User: The target is the tyrosine-protein phosphatase domain of the inositol diphosphatase SIW14 from Saccharomyces cerevisiae.

Target sequence: NFSHVVGEIYRSSFPRQENFSFLHERLKLKSILVLIPEEYPQENLNFLKLTGIKLYQVGMSGNKEPFVNIPSHLLTKALEIVLNPANQPILIHCNRGKHRTGCLIGCIRKLQNWSLTMIFDEYRRFAFPKARALDQQFIEMYDDDEIKRIA

Starting nanobody, numbered sequentially along the chain: QVQLVESGGGLVQAGGSLRLSCAASGFTFKDNMVGWYRQAPGKQRELVAAITSGGGAIYADFVEGRFTISRGNAKNTVYLQMNSLSVEDTAVYYCATVYSESNNDADIYWGQGTQVTVSS

In silico complex, binder last:
């Protein structure tokens, strides 16, 4: 579930050992942003340490009916990390690269002035077959005034 | 008690080859990534190659297909085969691994290094 987002920002599912060469040699990552709260596996941590790739973790719970559970302030913190050029090239992921990653990318597209139709089409494409209405509601309702000032 | 001992360095003419070895002890070698780094005088230490526990290899751009990293898990040894050497490859080469003891964060453990000198 790997894809380019914009500039030197990338998205994916959880990277495994077979992906490490690609991440270091082709993407030349400076950073990885992990959106789950669970501790990164030791193998992944060793890879980051040996290659000098910086790990940022902004752990968030996924949205679950009936509530939008992603706190806006955590999403904003994640955006500040991703949009900082000093951290790029950067990879964003969660477990499957669909829901929490999709919410963050949706908010990046809001900053790029994409229409909600375009944003939701992209979200649903990456989240297929498990697209969530609450994620789309979160993207629509996210107040990006503060992050626009920083971006 | 993590210990890494490099060997195989020396003087070689440009275009030549060397094979470096790194003998490891004090940790579960087969489960850990091991890397080769180099440091030329006045430069920062830089990654040359690394090998995962599953045998996958990672190389720096400047290697350009000239070096091959491999591991012998039965001998607890990592190798770096260096071909088509140029003067720019002159450096001290270090073996490294990441290991976490008990309650400590994982640290990088370094060998003492082996000098590689490429003459024109």
């Amino acid at each position: 579930n790997f894809s380019h987002v914009v500039g030197e920002i990338y998205r994916s599912s959880f990277p495994r050992q077979e992906n490490f060469s690609f991440l270091h040699e082709r993407l030349k990552l400076k950073s990885i942003l992990v959106l789950i709260p669970e501790e990164y596996p030791q193998e992944n941590l060793n890879f980051l340490k040996l290659t000098g790739i910086k790990l940022y973790q902004v752990g968030m719970s996924g949205n679950k009916e009936p509530f939008v559970n992603i706190p806006s302030h955590l999403l904003t913190k994640a955006l500040e990390i991703v949009l900082n050029p000093a951290n790029q090239p950067i990879l964003i992921h969660c477990n499957r690269g669909k829901h929490r990653t999709g919410c963050l990318i949706g908010c990046i597209r809001k900053l790029q002035n994409w229409s909600l139709t375009m944003i939701f089409d992209e979200y649903r494409r990456f989240a297929f077959p498990k697209a969530r209405a609450l994620d789309q509601q979160f993207i629509e309702m996210y107040d990006d005034d503060e992050i626009k000032r920083i971006a | 008690q993590v210990q890494l001992v490099e060997s195989g360095g020396g003087l070689v003419q440009a275009g030549g080859s060397l094979r470096l070895s790194c003998a490891a002890s004090g940790f579960t070698f087969k489960d850990n990534m091991v890397g080769w780094y180099r440091q030329a005088p006045g430069k920062q230490r830089e990654l040359v190659a690394a090998i995962t526990s599953g045998g996958g290899a990672i190389y720096a751009d400047f290697v350009e297909g000239r070096f091959t990293i491999s591991r012998g898990n039965a001998k607890n040894t990592v190798y770096l085969q260096m071909n088509s050497l140029s003067v720019e490859d002159t450096a001290v080469y270090y073996c490294a691994t990441v290991y976490s003891e008990s309650n400590n964060d994982a640290d990088i453990y370094w060998g003492q290094g082996t000098q590689v000198t490429v003459s024109s």

Expert: All structures and outcomes here come from computed predictions, not from measurements.

User: What happens with S to K at position 53 and G to L at position 54, in the binder's CDR2?

Expert: The ranking is about the same. Both new side chains rest against target Q17, but the backbone hydrogen bond from binder G54 to that residue disappears. Contacts shift elsewhere too, so gains and losses may cancel. The starting design remains the parent sequence.

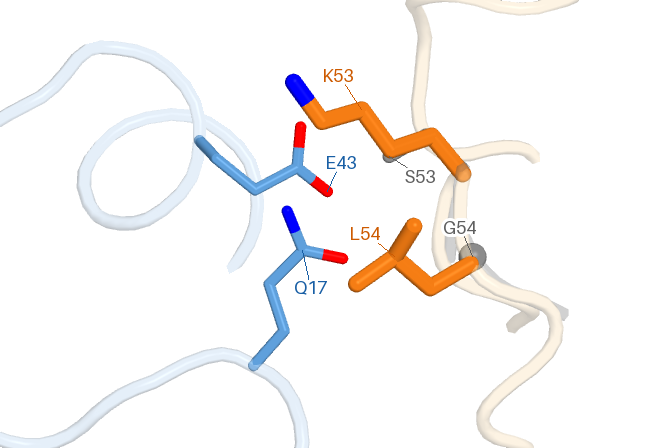
Binder edits S to K at position 53 and G to L at position 54 (old side chains gray, new orange), with target Q17 and E43 in blue. Throughout, dashed lines are the polar contacts of just the one model drawn; the text goes by what most predictions agree on, which may be fewer bonds.

User: What about S to Q at position 53, G to N at position 56 and Y to H at position 59?

Expert: This variant ranks higher and becomes the parent sequence. Binder Q53 hydrogen-bonds to target E43, which serine only grazes, and N56 adds packing against target Q17 and E18. Position 59 keeps its backbone bond to target E25. Longer polar side chains plausibly help CDR2 reach this polar patch, though no edit is isolated.

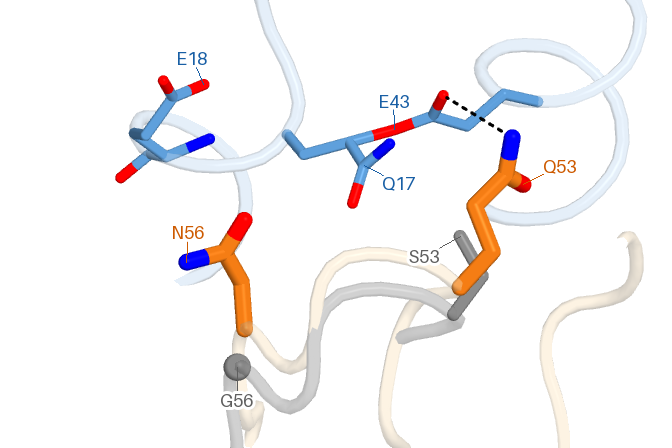
S to Q at position 53 and G to N at position 56, with target Q17, E18 and E43.

User: And M to Q at position 33, T to L at position 52, A to N at position 57 and A to D at position 106?

Expert: The predicted loss is large, leaving no reliable binding pose. In the parent sequence, M33 lies against target N46, F47 and L50, and T52 hydrogen-bonds to target Q17. Glutamine may suit that largely hydrophobic patch poorly, and leucine lacks threonine's hydroxyl, but any of the edits could contribute.

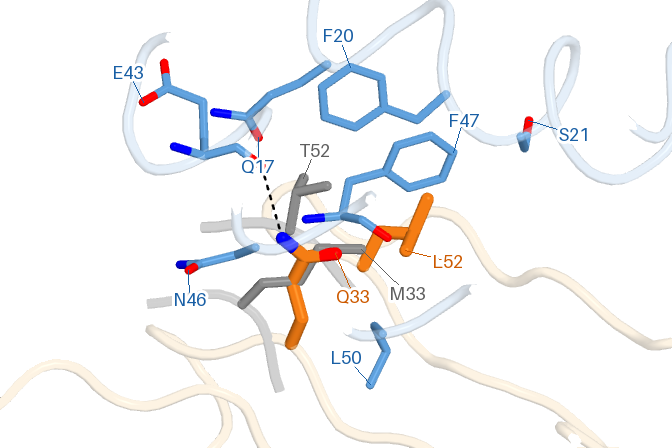
M to Q at position 33 and T to L at position 52, with target Q17, F20, F47 and L50.

User: How about N to S at position 56, H to Y at position 59, N to G at position 103 and N to S at position 104?

Expert: The modelled interaction gets weaker. Binder S56 only brushes target Q17 and E18, where asparagine packs. Position 59 keeps its backbone bond, and positions 103 and 104 make no lasting contact before or after. Reduced packing may matter in this combination, despite a new hydrogen bond from binder S100 to target Q42.

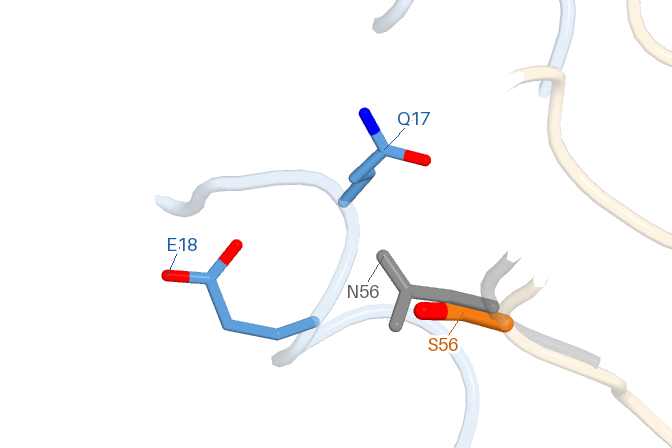
N to S at position 56, with target Q17 and E18.

User: What if N to S at position 56 comes with V to S at position 98?

Expert: The pair is predicted to be severely damaging, and the binder's placement becomes uncertain. V98, in CDR3, normally sits against target N46, K49 and L50. The previous variant retains a pose with S56, so losing valine's nonpolar bulk is the likelier cause.

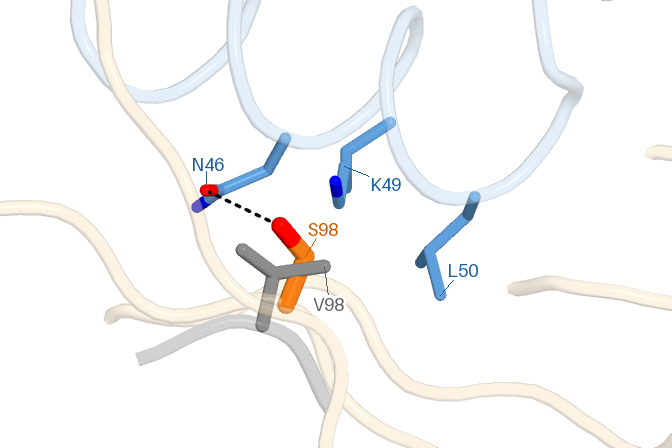
V to S at position 98, with target N46, K49 and L50.

User: What do Q to L at position 53 and I to E at position 108 do?

Expert: Their predicted effect is strongly negative, with no dependable pose. Leucine cannot reproduce binder Q53's hydrogen bond to target E43, and glutamate replaces an isoleucine lying against target K49. An opposite charge may be a poor substitute for packing along lysine's hydrocarbon stem, though the edits cannot be separated.

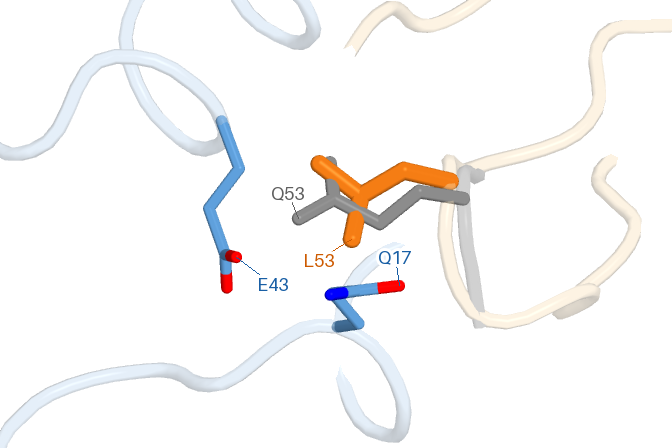
Q to L at position 53, with target Q17 and E43.

User: Consider T to R at position 52, V to Q at position 98, S to Y at position 100 and D to W at position 107.

Expert: That variant ranks far lower, and its new contacts cannot be trusted. Binder T52 and V98 are compact residues fitted against target helices, whereas S100 and D107 only skim the surface. Every replacement is larger, so crowding is one possible explanation.

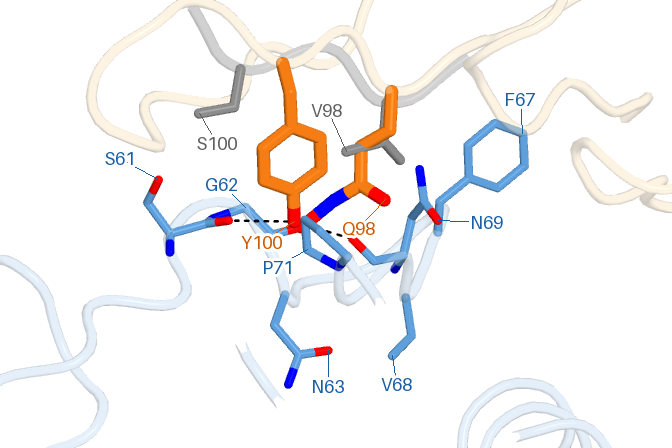
V to Q at position 98 and S to Y at position 100, with the old binder overlaid on the new pose and target residues including N63, F67 and V68.

User: And G to T at position 54 with A to Q at position 106?

Expert: These are predicted to be tolerated, without displacing the parent sequence. Binder T54 still hydrogen-bonds to target Q17. Position 106 loses its backbone bond to target K49, while binder N103 gains a hydrogen bond to target E39, perhaps compensating.

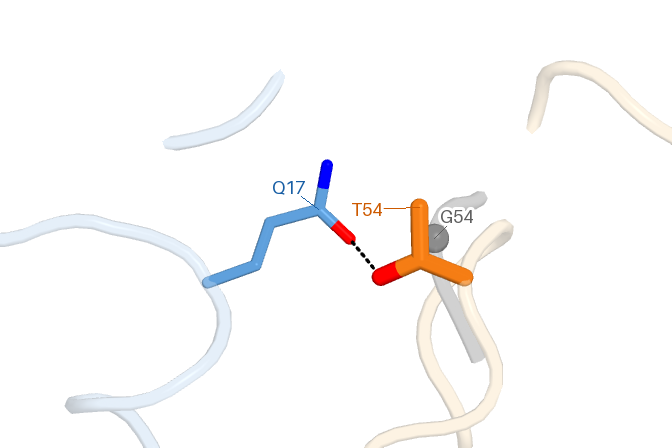
G to T at position 54, with target Q17.

User: What follows from T to I at position 52, Q to N at position 53, I to H at position 58 and A to N at position 106?

Expert: A large predicted loss follows, with no convincing pose. In the parent sequence, I58 nestles among target F20, S21, H24 and F47. The more polar histidine may fit this aromatic patch badly, while isoleucine at binder position 52 removes a hydroxyl beside target Q17. Either could matter.

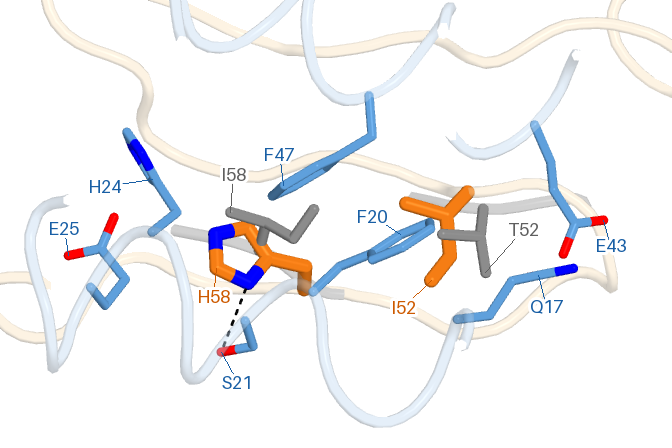
I to H at position 58 and T to I at position 52, with target Q17, F20, H24 and F47.

User: How about T to H at position 52, Q to N at position 53, I to S at position 58 and V to I at position 98?

Expert: The modelled interaction gets much weaker, and the pose is unreliable. Serine probably cannot cover target F20 and F47 as binder I58 does, and histidine may disturb T52's fit against target Q17. The other edits could share responsibility.

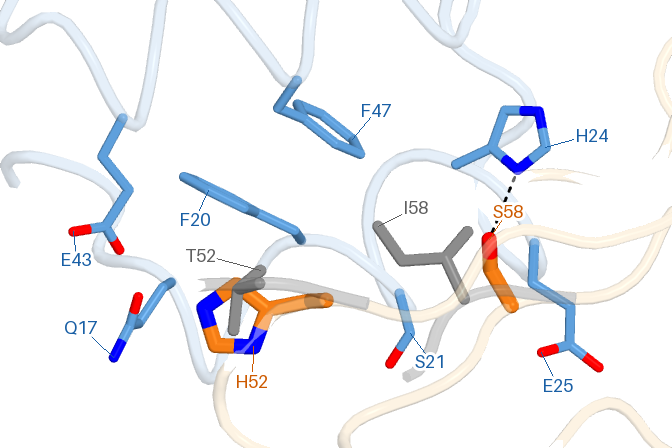
I to S at position 58 and T to H at position 52, with target Q17, F20, H24 and F47.

User: Take G to T at position 54, I to K at position 58, H to Y at position 59 and A to Y at position 106.

Expert: The predicted effect is again strongly negative, without a settled pose. Binder T52 is intact here, and T54 and Y59 each appear in earlier variants that keep a pose. Suspicion therefore falls on placing lysine's charge against target F20 and F47, although binder Y106 is not excluded.

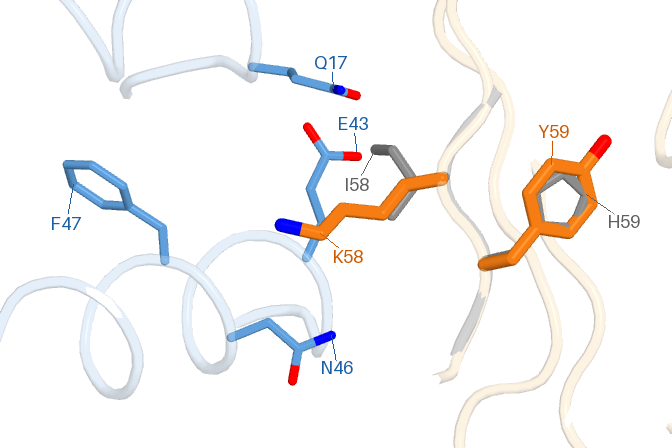
I to K at position 58 and H to Y at position 59, with the old binder overlaid on the new pose and target Q17, E43, N46 and F47.

User: What about G to E at position 54, A to T at position 57, H to Y at position 59 and N to G at position 103?

Expert: The predicted effect is roughly neutral, so the parent sequence stays. Binder E54 trades a backbone bond for packing against target Q17 and sits near the like charge of target E18. Y59 keeps its backbone bond, while T57 and G103 hardly reach the target. Binder Q53 switches its hydrogen bond from target E43 to Q17, suggesting an adaptable loop.

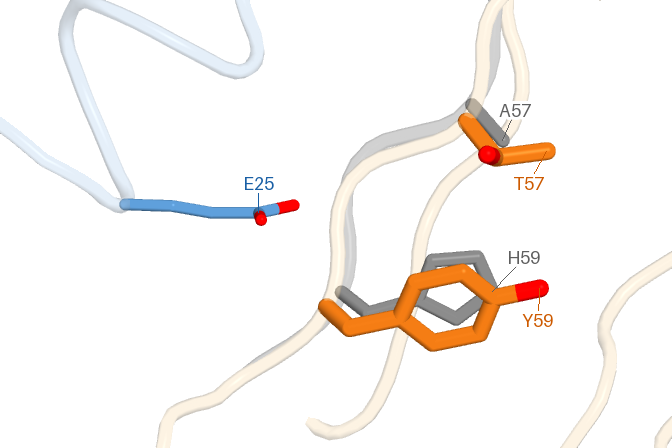
H to Y at position 59 and A to T at position 57, with target E25.

User: And M to L at position 33, Q to N at position 53, N to Y at position 56 and Y to L at position 99?

Expert: This variant ranks about level and is not carried forward. Binder L33 still covers target F47 and L50, suggesting that another hydrophobic residue can serve there. N53 bonds to target Q17 instead of E43, Y56 maintains packing against target Q17 and E18, and L99 makes only glancing contact.

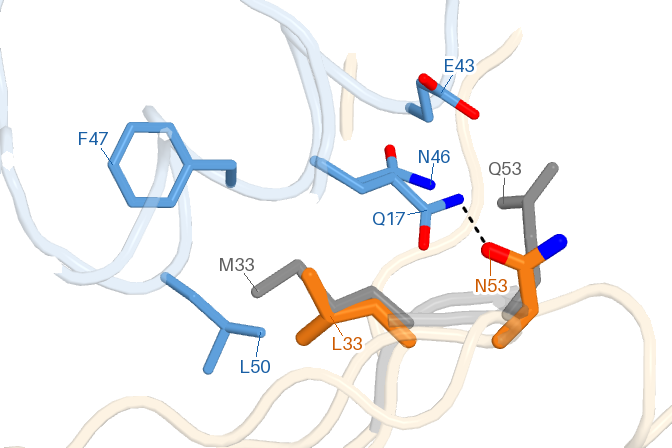
M to L at position 33 and Q to N at position 53, with target Q17, E43, N46, F47 and L50.

User: What comes of V to M at position 34, N to G at position 56, N to G at position 104 and A to L at position 106?

Expert: The modelled interaction is essentially unchanged, and the parent sequence stands. Binder L106 leans against target L45 and K49, but G56 gives up the packing against target Q17 and E18, so these effects may offset each other. Binder positions 34 and 104 make little or no contact.

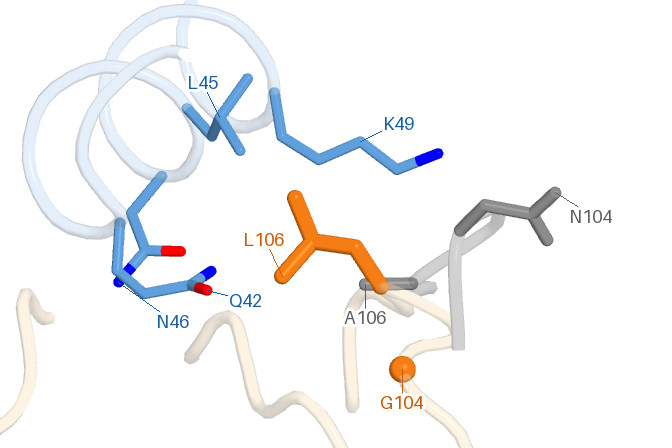
A to L at position 106 and N to G at position 104, with target Q42, L45, N46 and K49.

User: What if H to Y at position 59 accompanies A to L at position 106?

Expert: That gives a predicted gain and a new parent sequence. Binder L106 adds packing against target L45 and K49 while keeping the backbone bond to K49, and this time binder N56 is retained. Y59 bonds through its backbone just as histidine does, so leucine's larger nonpolar surface is the likelier contributor. The gain comes despite binder Q53 losing its bond to target E43.

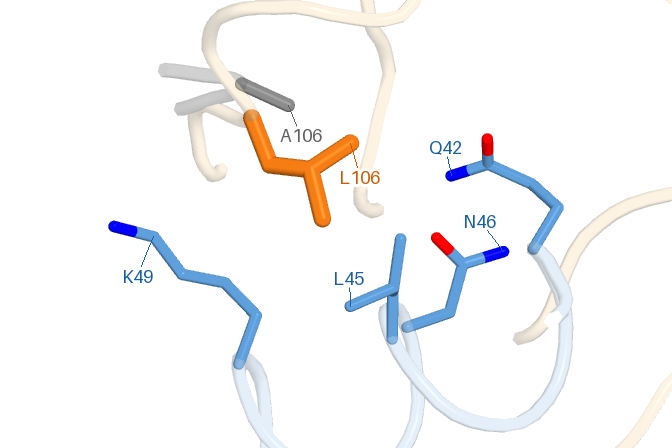
A to L at position 106, with target Q42, L45, N46 and K49.

User: How do T to S at position 52 and I to K at position 58 fare?

Expert: The variant ranks far lower, with no credible pose. Serine keeps a hydroxyl but lacks threonine's methyl group, which may support packing against target F20. Lysine again replaces the isoleucine covering the target's aromatic patch, strengthening the inference that charge is unwelcome there.

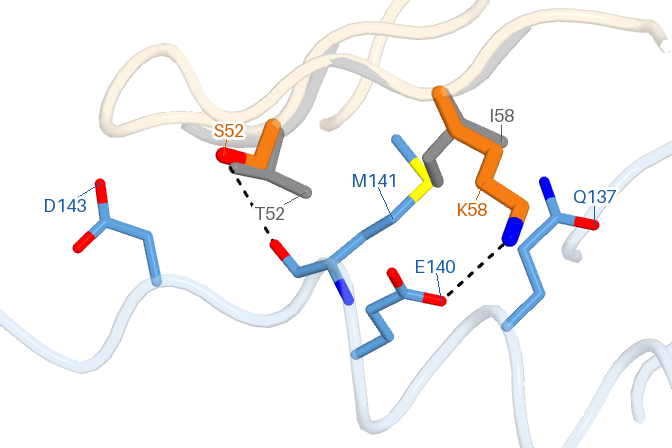
I to K at position 58 and T to S at position 52, with the old binder overlaid on the new pose and target Q137, E140, M141 and D143.

User: And Q to N at position 53, G to R at position 54, N to Y at position 56 and S to P at position 102?

Expert: Together they are predicted to be advantageous and are carried forward. Binder N53 hydrogen-bonds to target Q17, where Q53 only packs. R54 replaces glycine's backbone bond with packing against the same residue, and Y56 covers target Q17 and E18 as asparagine does. Position 102 has no stable contact either way. Arginine may complement the nearby acidic E18, but no salt bridge appears, and the contacts single out no edit.

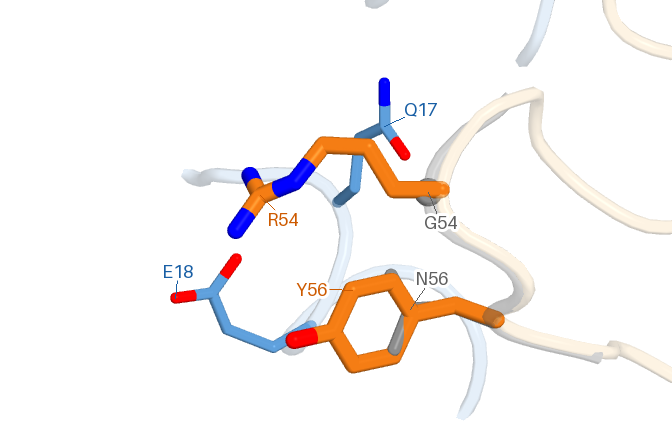
N to Y at position 56 and G to R at position 54, with target Q17 and E18.

User: Which design ranks highest overall, and what does this target want?

Expert: That last variant does, ranking far above the start with a confidently predicted interface. It differs from the starting nanobody by N53, R54, Y56, P102 and L106.

Its sequence is: QVQLVESGGGLVQAGGSLRLSCAASGFTFKDNMVGWYRQAPGKQRELVAAITNRGYAIYADFVEGRFTISRGNAKNTVYLQMNSLSVEDTAVYYCATVYSEPNNDLDIYWGQGTQVTVSS

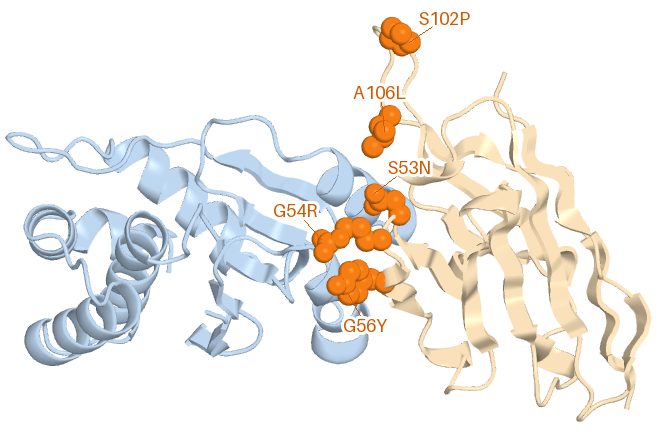
The whole final complex, with the target pale blue, the binder pale orange and side chains that differ from the start as orange spheres.

The predictions favor hydrophobic coverage of the target's helices: binder I58 against target F20 and F47, methionine or leucine at position 33 against target F47 and L50, and V98 against target N46, K49 and L50. Binder L106 and I108 extend this packing around target K49.

Around target Q17 and E18, they favor a compact, hydrogen-bonding T52, with more freedom at binder positions 53, 54 and 56, where asparagine, arginine and tyrosine belong to the best combination. Binder position 59 bonds to target E25 through its backbone with either tyrosine or histidine. The framework adds Y37 against target L50, L47 against target T51 and a salt bridge from D61 to target K28, though no edit tests these.

The predictions disfavor polar or charged replacements at binder positions 33, 58, 98 and 108, and replacing T52. Every variant with such an edit ranks far lower, although each also carries other edits.